Client: The target is bacterial D,D-heptose 1,7-bisphosphate phosphatase: MKNKAVFFDRDGTILEMVYNEETEIIDSPSRPNEVRLSPGSIDVLKQLKSLGYLLVLISNQPGIGIKKLTEQNFEKIRRKFNEELEKGGVKLEKEYYCFHHPFAQIEEYRKKCNCRKPGIKFFKDAEEEFNIDLSKSWAIGDGVNDILAGDKAGTKTILIANLLESAYLSIIEDKLKGVKPDFIVKKPKEIISIIRE

The starting nanobody, numbered sequentially, is: EVQLVESGGGLVQPGGSLRLSCAASGYNLSKGIRGWYRQAPGKGREFVAAIYYPDRTNYADSVKGRFTISRDNSKNTVYLQMNSLRAEDTAVYYCAAYLGVRFYLEYWGQGTQVTVSS

Backbone model:
């Protein structure tokens, strides 16, 4: 019998985004003391595990290659993130990170790859490693690439649209090019009622 | 809708100069990554130059010292000043932009032809 999984993005999905008042930019955490789990995310992750889902993280992380983030600070953030999950009693089956970007300043990260979402390499890697039935699995995220990757990989998809304005939703719809999320939620706890069936 | 429109291409003699423009509409790109790729006949797209918020730049080794990327955020426009042009610079030049968290939102222009020929 094949396993079922939930594939989720990290930033903006289970990890809160950070607002920098000086630059007026909302972005991923850049320091470990900025790491905060989204409210309700621990409870959702525990319930998904109790429903028999493997928990798999797939995250695009171009910040090192673009020199927004040092490798050392990325590792500190990753450790803090996992400490916060552990405090809440959550353990992920696997974490996949893609560090590539077409405009990476660091040359070894400046490449076209199959792992940067909407590429599905990590979905396929997880499928093989953990014997996952992707058709009974979910991709969850707050961005276009999460939905496109999940759809292309054959999962069901949930878009988290917690504070999106109508103009931003229009941009997402344009980039989705006719692909629709199977569900759209505003709060993480809505995920459970959808997945429970 | 975000759109990128390149202009300023053309035919130029070796050693000459051109200035490419990439005007954006539909969204303010000042905090995005903007840049140029080029594609010569029969070859894949090749990185040329990029400009990062607030003002860092990066160049392919083949164009360093000859090309300069710059911007005018009040016009939502990025420029590529190409000096000392060589035959191997002949290509279609594509403007691209990446926006949003982790630069997920990708946009490309339709390209402008640059031909360096005597």
């Amino acid at each position: 019998m094949k396993n079922k999984a939930v594939f989720f993005d990290r930033d903006g999905t289970i990890l809160e985004m950070v607002y920098n008042e000086e630059t007026e930019i909302i972005d991923s955490p850049s320091r470990p003391n900025e790491v905060r789990l989204s409210p309700g995310s621990i409870d959702v992750l525990k319930q998904l595990k109790s429903l028999g889902y493997l928990l798999v993280l797939i995250s695009n992380q171009p910040g090192i290659g673009i020199k927004k983030l040092t490798e050392q600070n990325f590792e500190k953030i990753r450790r803090k993130f996992n400490e916060e999950l552990e405090k809440g009693g959550v353990k992920l089956e696997k974490e996949y990170y893609c560090f590539h970007h077409p405009f990476a300043q660091i040359e070894e990260y400046r490449k076209k790859c199959n792992c940067r979402k909407p590429g599905i390499k990590f979905f396929k890697d997880a499928e093989e490693e953990f014997n996952i039935d992707l058709s009974k699995s979910w991709a969850i995220g707050d961005g276009v690439n999460d939905i496109l990757a999940g759809d292309k990989a054959g999962t069901k998809t949930i878009l988290i649209a917690n504070l999106l304005e109508s103009a931003y939703l229009s941009i997402i719809e344009d980039k989705l090019k006719g692909v629709k999320p199977d569900f759209i939620v505003k709060k993480p706890k809505e995920i459970i009622s959808i997945i429970r069936e | 809708e975000v759109q990128l429109v390149e202009s300023g291409g053309g035919l130029v003699q070796p050693g000459g100069s051109l200035r490419l423009s990439c005007a954006a509409s539909g969204y303010n790109l000042s905090k995005g990554i903007r840049g140029w790729y080029r594609q010569a006949p029969g070859k894949g797209r090749e990185f040329v130059a990029a400009i990062y918020y607030p003002d860092r730049t990066n160049y392919a080794d083949s164009v360093k010292g000859r090309f300069t990327i710059s911007r005018d955020n009040s016009k939502n426009t990025v420029y590529l000043q190409m000096n000392s042009l060589r035959a191997e610079d002949t290509a279609v030049y594509y403007c691209a932009a990446y926006l949003g968290v982790r630069f997920y939102l990708e946009y490309w222009g339709q390209g402008t032809q640059v031909t360096v020929s005597s």

Consultant: Every structure here is computed, and each outcome reflects a prediction about the interface, with no affinity measured.

Client: What does valine in place of the binder's Tyr53, in CDR2, do?

Consultant: It ranks lower than the start. Tyrosine rests against the target's Ile25, whereas valine, probably too short, finds no lasting partner. Tyrosine stays.

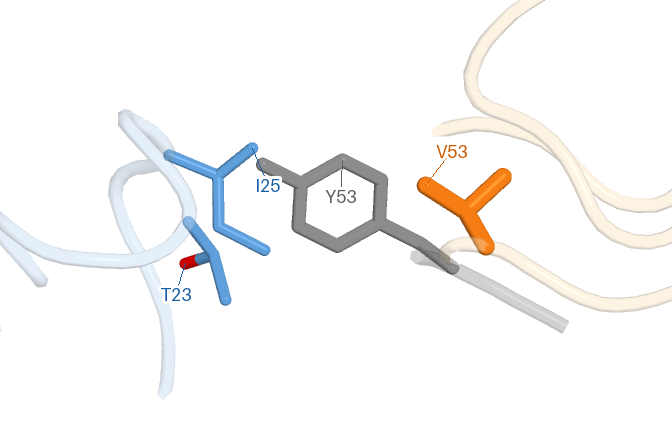
Valine in place of Tyr53 near the target's Thr23 and Ile25, with the old side chain gray, the new orange and target residues blue. These views use one predicted model apiece and draw its polar contacts as dashes; the description keeps to bonds found in a majority of the models.

Client: And isoleucine in place of Ala96 with aspartate in place of Tyr107, both in CDR3?

Consultant: The pair underperforms in silico and is dropped. Isoleucine touches the target's Phe103 as alanine does, and aspartate replaces packing on the target's Lys175 with a salt bridge. The binder's Arg102 loses its salt bridge to Asp9. Either substitution could be responsible.

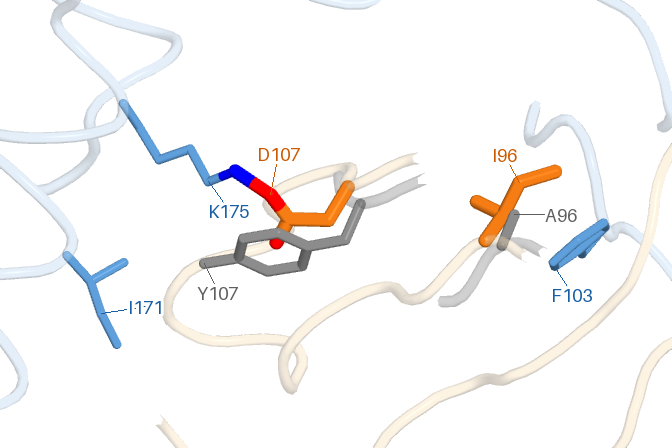
Isoleucine at 96 and aspartate at 107, with the target's Phe103, Ile171 and Lys175.

Client: What about histidine in place of Tyr52, in CDR2?

Consultant: It ranks about level, so the start remains the best design so far. Histidine, another polar ring, preserves both the packing on the target's Ile66 and Gln105 and the hydrogen bond to its Phe103 backbone.

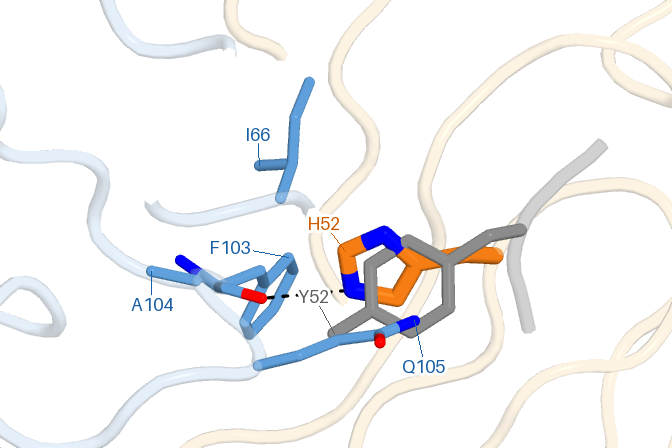
Histidine in place of Tyr52, with the target's Ile66, Phe103, Ala104 and Gln105.

Client: Threonine in place of the binder's own Phe103, in CDR3?

Consultant: The ranking barely moves, and phenylalanine stays. Its ring lies against the target's Ile66 and Lys68, with a backbone hydrogen bond to Arg116. Threonine instead hydrogen-bonds to the target's Asn145, while neighboring binder residues lose contacts. The loop seems to have an alternative arrangement of similar merit.

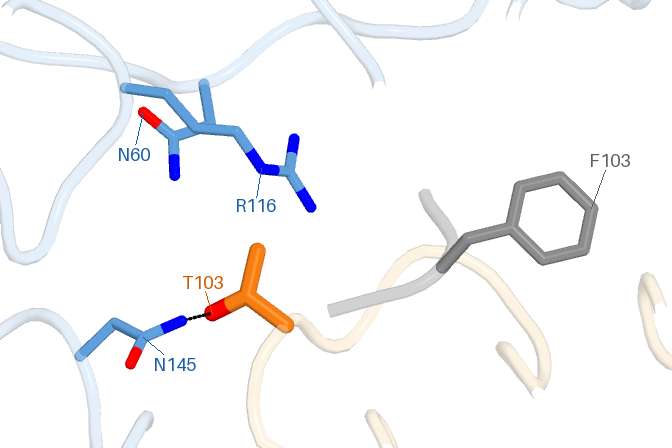
Threonine in place of Phe103, with the old binder overlaid on the new pose, near the target's Asn60, Arg116 and Asn145.

Client: How does isoleucine in place of Ala50, in CDR2, fare?

Consultant: It ranks far lower, with no reliable bound arrangement predicted. Alanine sits against the target's Phe103, which the binder's Ile33, Tyr37, Phe47, Ala96 and Tyr98 also surround. A larger, branched side chain plausibly crowds that pocket, so alanine stays.

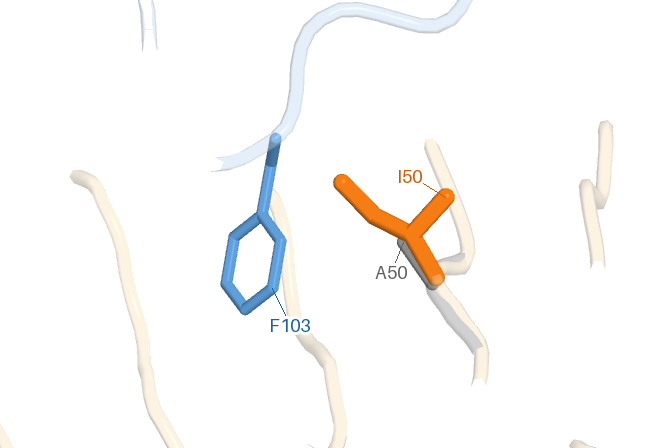
Isoleucine in place of Ala50, overlaid on the earlier pose beside the target's Phe103.

Client: And arginine in place of Tyr98, in CDR3?

Consultant: This mutant underperforms badly in silico and is discarded. Tyrosine covers the target's His101, Pro102 and Phe103, while with arginine the complex is too uncertain to assign contacts. A long, charged side chain may be ill suited to this cluster of rings.

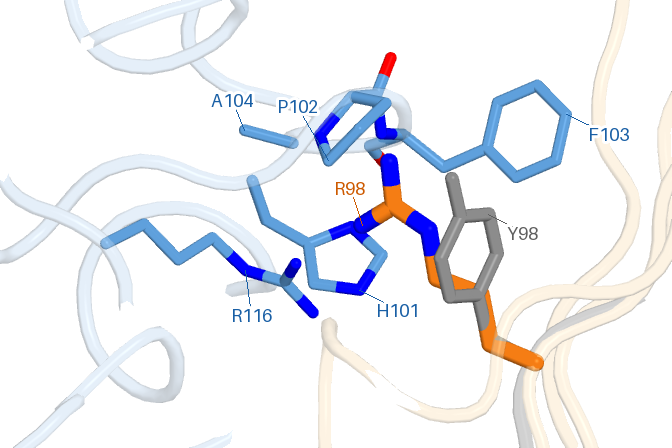
Arginine in place of Tyr98, overlaid on the earlier pose near the target's His101, Pro102, Phe103, Ala104 and Arg116.

Client: What happens with asparagine in place of Arg102, in CDR3?

Consultant: It outperforms the start in silico and becomes the best design so far. Arginine forms salt bridges with the target's Asp9 and Asp11. Asparagine gives those up but hydrogen-bonds to Asp11, Ser28 and the Asn60 backbone, still touching Pro62. A compact amide that both donates and accepts hydrogen bonds may fit this polar site better.

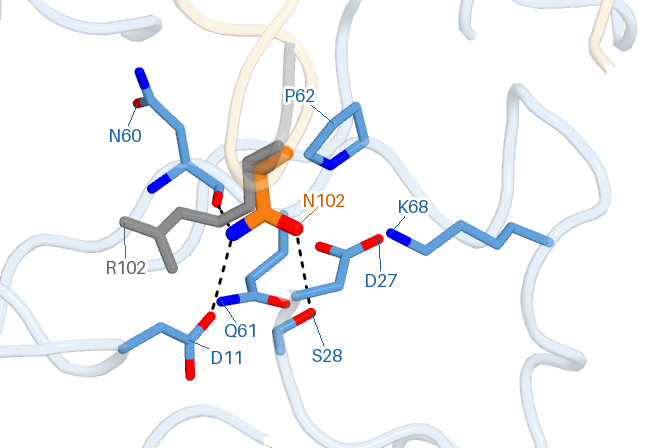
Asparagine in place of Arg102, among the target's Asp11, Asp27, Ser28, Asn60, Gln61, Pro62 and Lys68.

Client: Leucine in place of Pro54, in CDR2?

Consultant: It ranks below the Asn102 design, so proline stays. Proline has no consistent target contact, while leucine reaches the target's Glu22. That added contact does not explain the decline; losing proline's rigidity might.

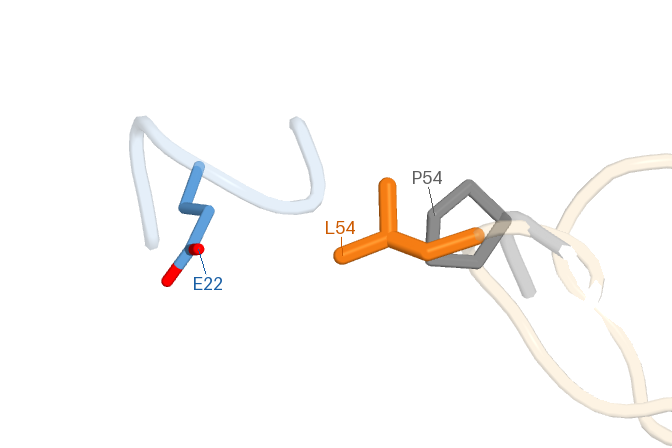
Leucine in place of Pro54, beside the target's Glu22.

Client: What about leucine in place of Tyr52 together with phenylalanine in place of Tyr107?

Consultant: They rank about even with the best design so far and are not kept. Leucine still meets the target's Ile66 and Gln105 but loses the packing and hydrogen bond with its Phe103. Phenylalanine retains the target's Lys175 and adds Ile171, so gains and losses may cancel.

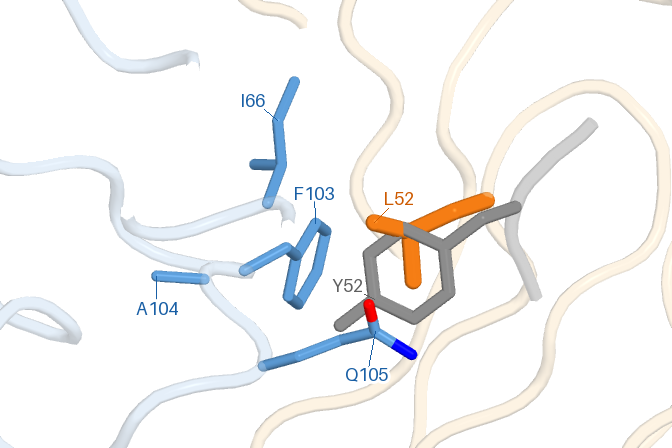
Leucine in place of Tyr52, with the target's Ile66, Phe103, Ala104 and Gln105.

Client: And asparagine in place of Tyr98 with valine in place of the binder's Phe103?

Consultant: That combination ranks far lower and is set aside, as no trustworthy pose emerges. It removes one ring from the target's His101, Pro102 and Phe103 and another from its Ile66 and His101. Since threonine at 103 is tolerated earlier, I suspect the polar residue at 98, but this mutant cannot separate the two.

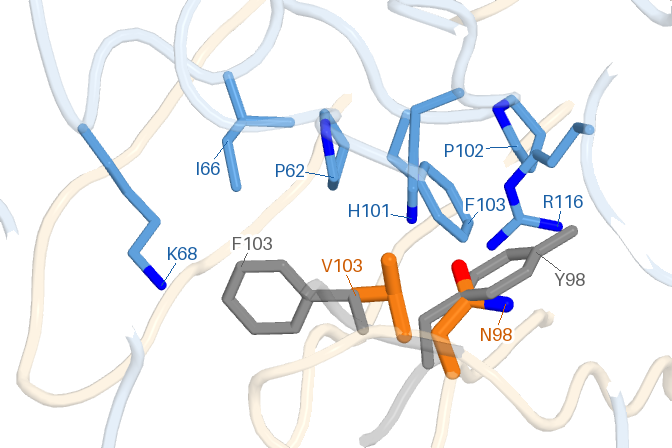
Asparagine at 98 and valine at 103, with the target's Pro62, Ile66, Lys68, His101, Pro102, Phe103 and Arg116.

Client: How about leucine in place of Lys31, in CDR1, with serine in place of Glu106, in CDR3?

Consultant: The rank is essentially unchanged, and neither is adopted. Lysine's salt bridge to the target's Glu24 and hydrogen bond to the Thr23 backbone disappear, and leucine only grazes Thr23 and Ile25. Serine keeps glutamate's hydrogen bond to the target's Lys175, understandably, since it comes from the binder's backbone.

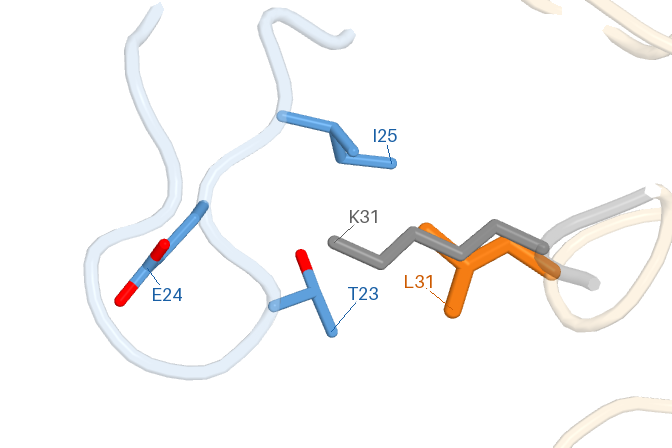
Leucine in place of Lys31, near the target's Thr23, Glu24 and Ile25.

Client: Lysine in place of Tyr53?

Consultant: It underperforms by a wide margin in silico, so tyrosine stays. In this design the ring lies on the target's Thr23, whereas lysine merely brushes Glu22 and Thr23. The binder's Lys31 and Asn102 also lose hydrogen bonds. Together with the valine result, this suggests a broad ring suits the spot.

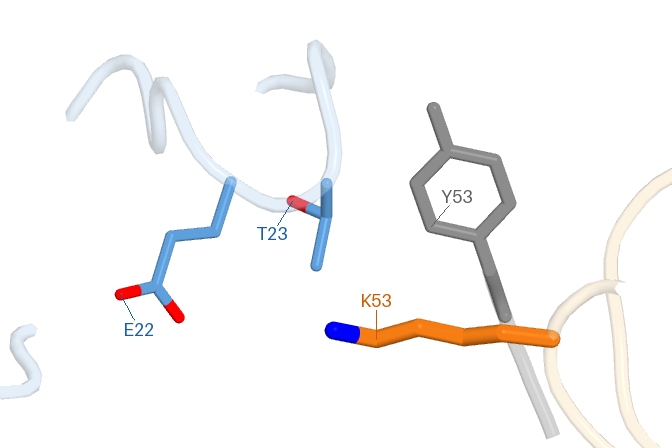
Lysine in place of Tyr53, near the target's Glu22 and Thr23.

Client: What does phenylalanine in place of Asn102 do?

Consultant: It ranks lower, and asparagine is retained. The ring presses against the target's Asp11 and Ser28 but cannot reproduce the amide's hydrogen bonds, probably leaving polar groups unsatisfied.

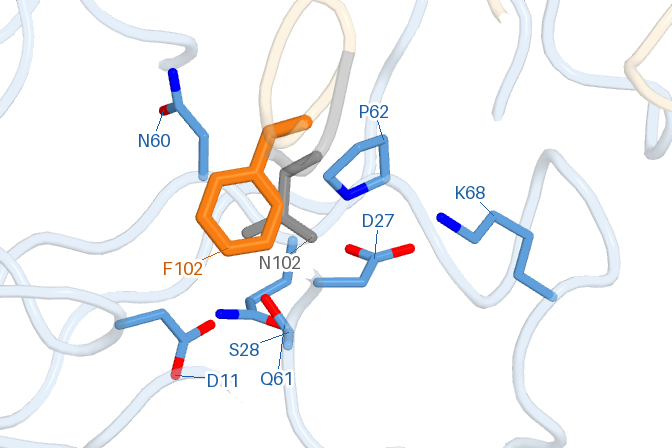
Phenylalanine in place of Asn102, among the target's Asp11, Asp27, Ser28, Asn60, Gln61, Pro62 and Lys68.

Client: And aspartate in place of Tyr104, in CDR3?

Consultant: This mutant outperforms the Asn102 design in silico and is now the best design so far. Tyrosine contacts the target's Gly143 and Val144 and hydrogen-bonds to Tyr168. Aspartate instead forms a salt bridge with Arg116 and a hydrogen bond with Asn60, keeping the backbone bond to Asn145. The charge pairing likely outweighs the lost packing.

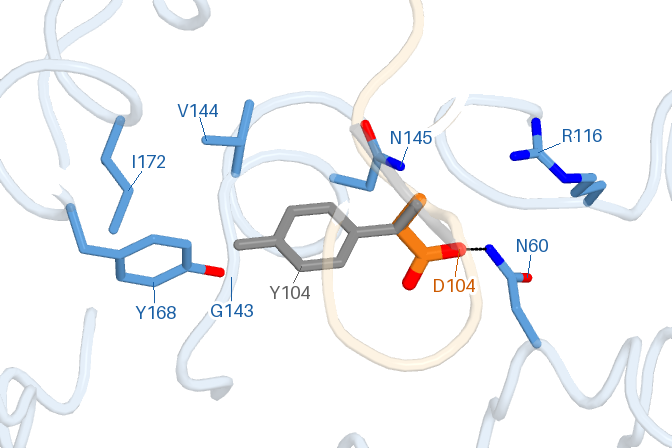
Aspartate in place of Tyr104, with the target's Asn60, Arg116, Gly143, Val144, Asn145, Tyr168 and Ile172.

Client: What about leucine in place of Pro54 combined with proline in place of Val101, in CDR3?

Consultant: Together they rank higher, and both are carried forward. Leucine again reaches the target's Glu22, and proline touches its Met17 as valine does. The binder's Lys31 gains a salt bridge to Glu24, though its Arg56 loses a hydrogen bond to Gln105. Proline may stiffen CDR3 usefully, but leucine's earlier decline comes in a design without Asp104, so neither earns sole credit.

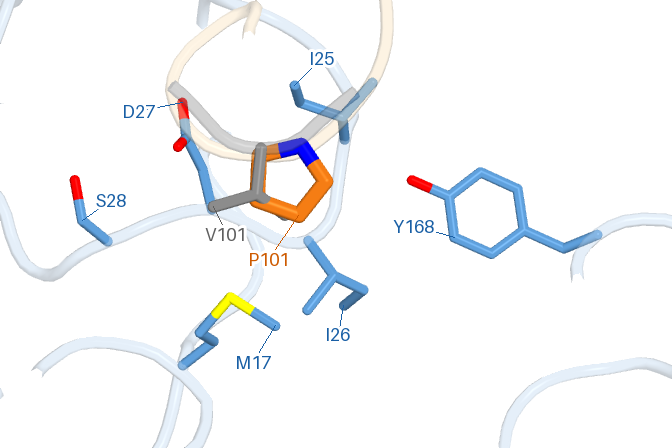
Proline in place of Val101, with the target's Met17, Ile25, Ile26, Asp27, Ser28 and Tyr168.

Client: And alanine in place of Tyr98?

Consultant: It ranks about the same, and tyrosine stays. Alanine touches only the target's Phe103, while the binder's Glu106 picks up Pro102 and a salt bridge to Arg116, perhaps compensating. The ring is therefore dispensable here, which suggests the earlier trouble at 98 owes more to what is introduced than to what is removed.

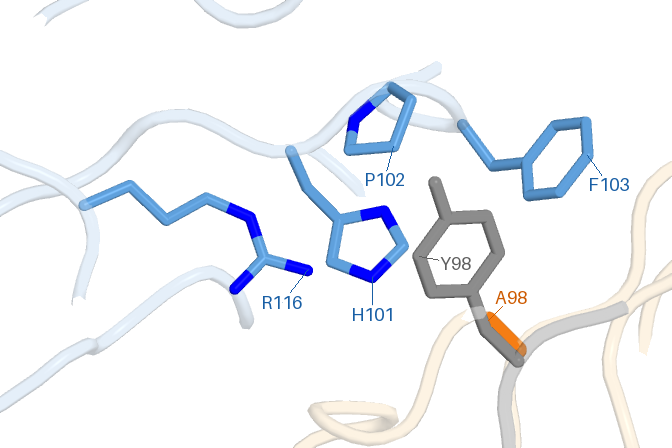
Alanine in place of Tyr98, with the target's His101, Pro102, Phe103 and Arg116.

Client: Which design is best overall?

Consultant: The one with Leu54, Pro101, Asn102 and Asp104, which ranks far above the start and has a confidently predicted interface: EVQLVESGGGLVQPGGSLRLSCAASGYNLSKGIRGWYRQAPGKGREFVAAIYYLDRTNYADSVKGRFTISRDNSKNTVYLQMNSLRAEDTAVYYCAAYLGPNFDLEYWGQGTQVTVSS

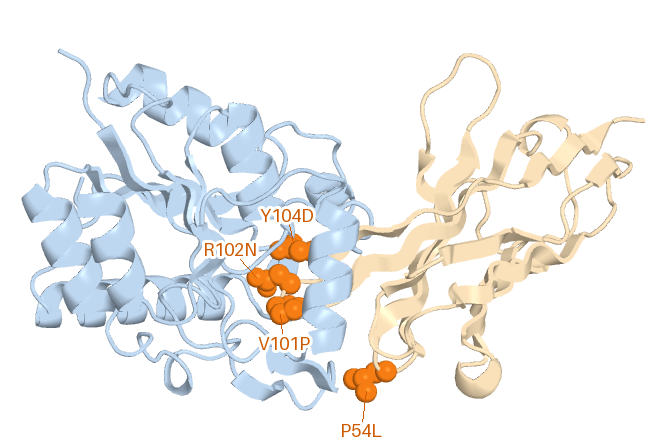
The final complex, with the target pale blue, the binder pale orange and side chains that differ from the start as orange spheres.

Client: So what does this target want from a binder?

Consultant: The predictions favor a largely nonpolar pocket around the target's Phe103, formed by the binder's Ile33, Tyr37, Phe47, Ala50, Tyr52, Ala96 and Tyr98. Position 50 does best small, and 98 accepts tyrosine or alanine. In CDR3, they favor a compact hydrogen-bonding side chain at 102, facing the target's Asp11 and Ser28, and an acidic one at 104, facing its Arg116. Tyrosine is preferred at 53, and Leu54 and Pro101 are supported only as a pair. Binder positions 31, 52, 103 and 106 appear more forgiving. The predictions argue against bulk at 50, valine or lysine at 53, arginine and possibly asparagine at 98, and a nonpolar ring at 102.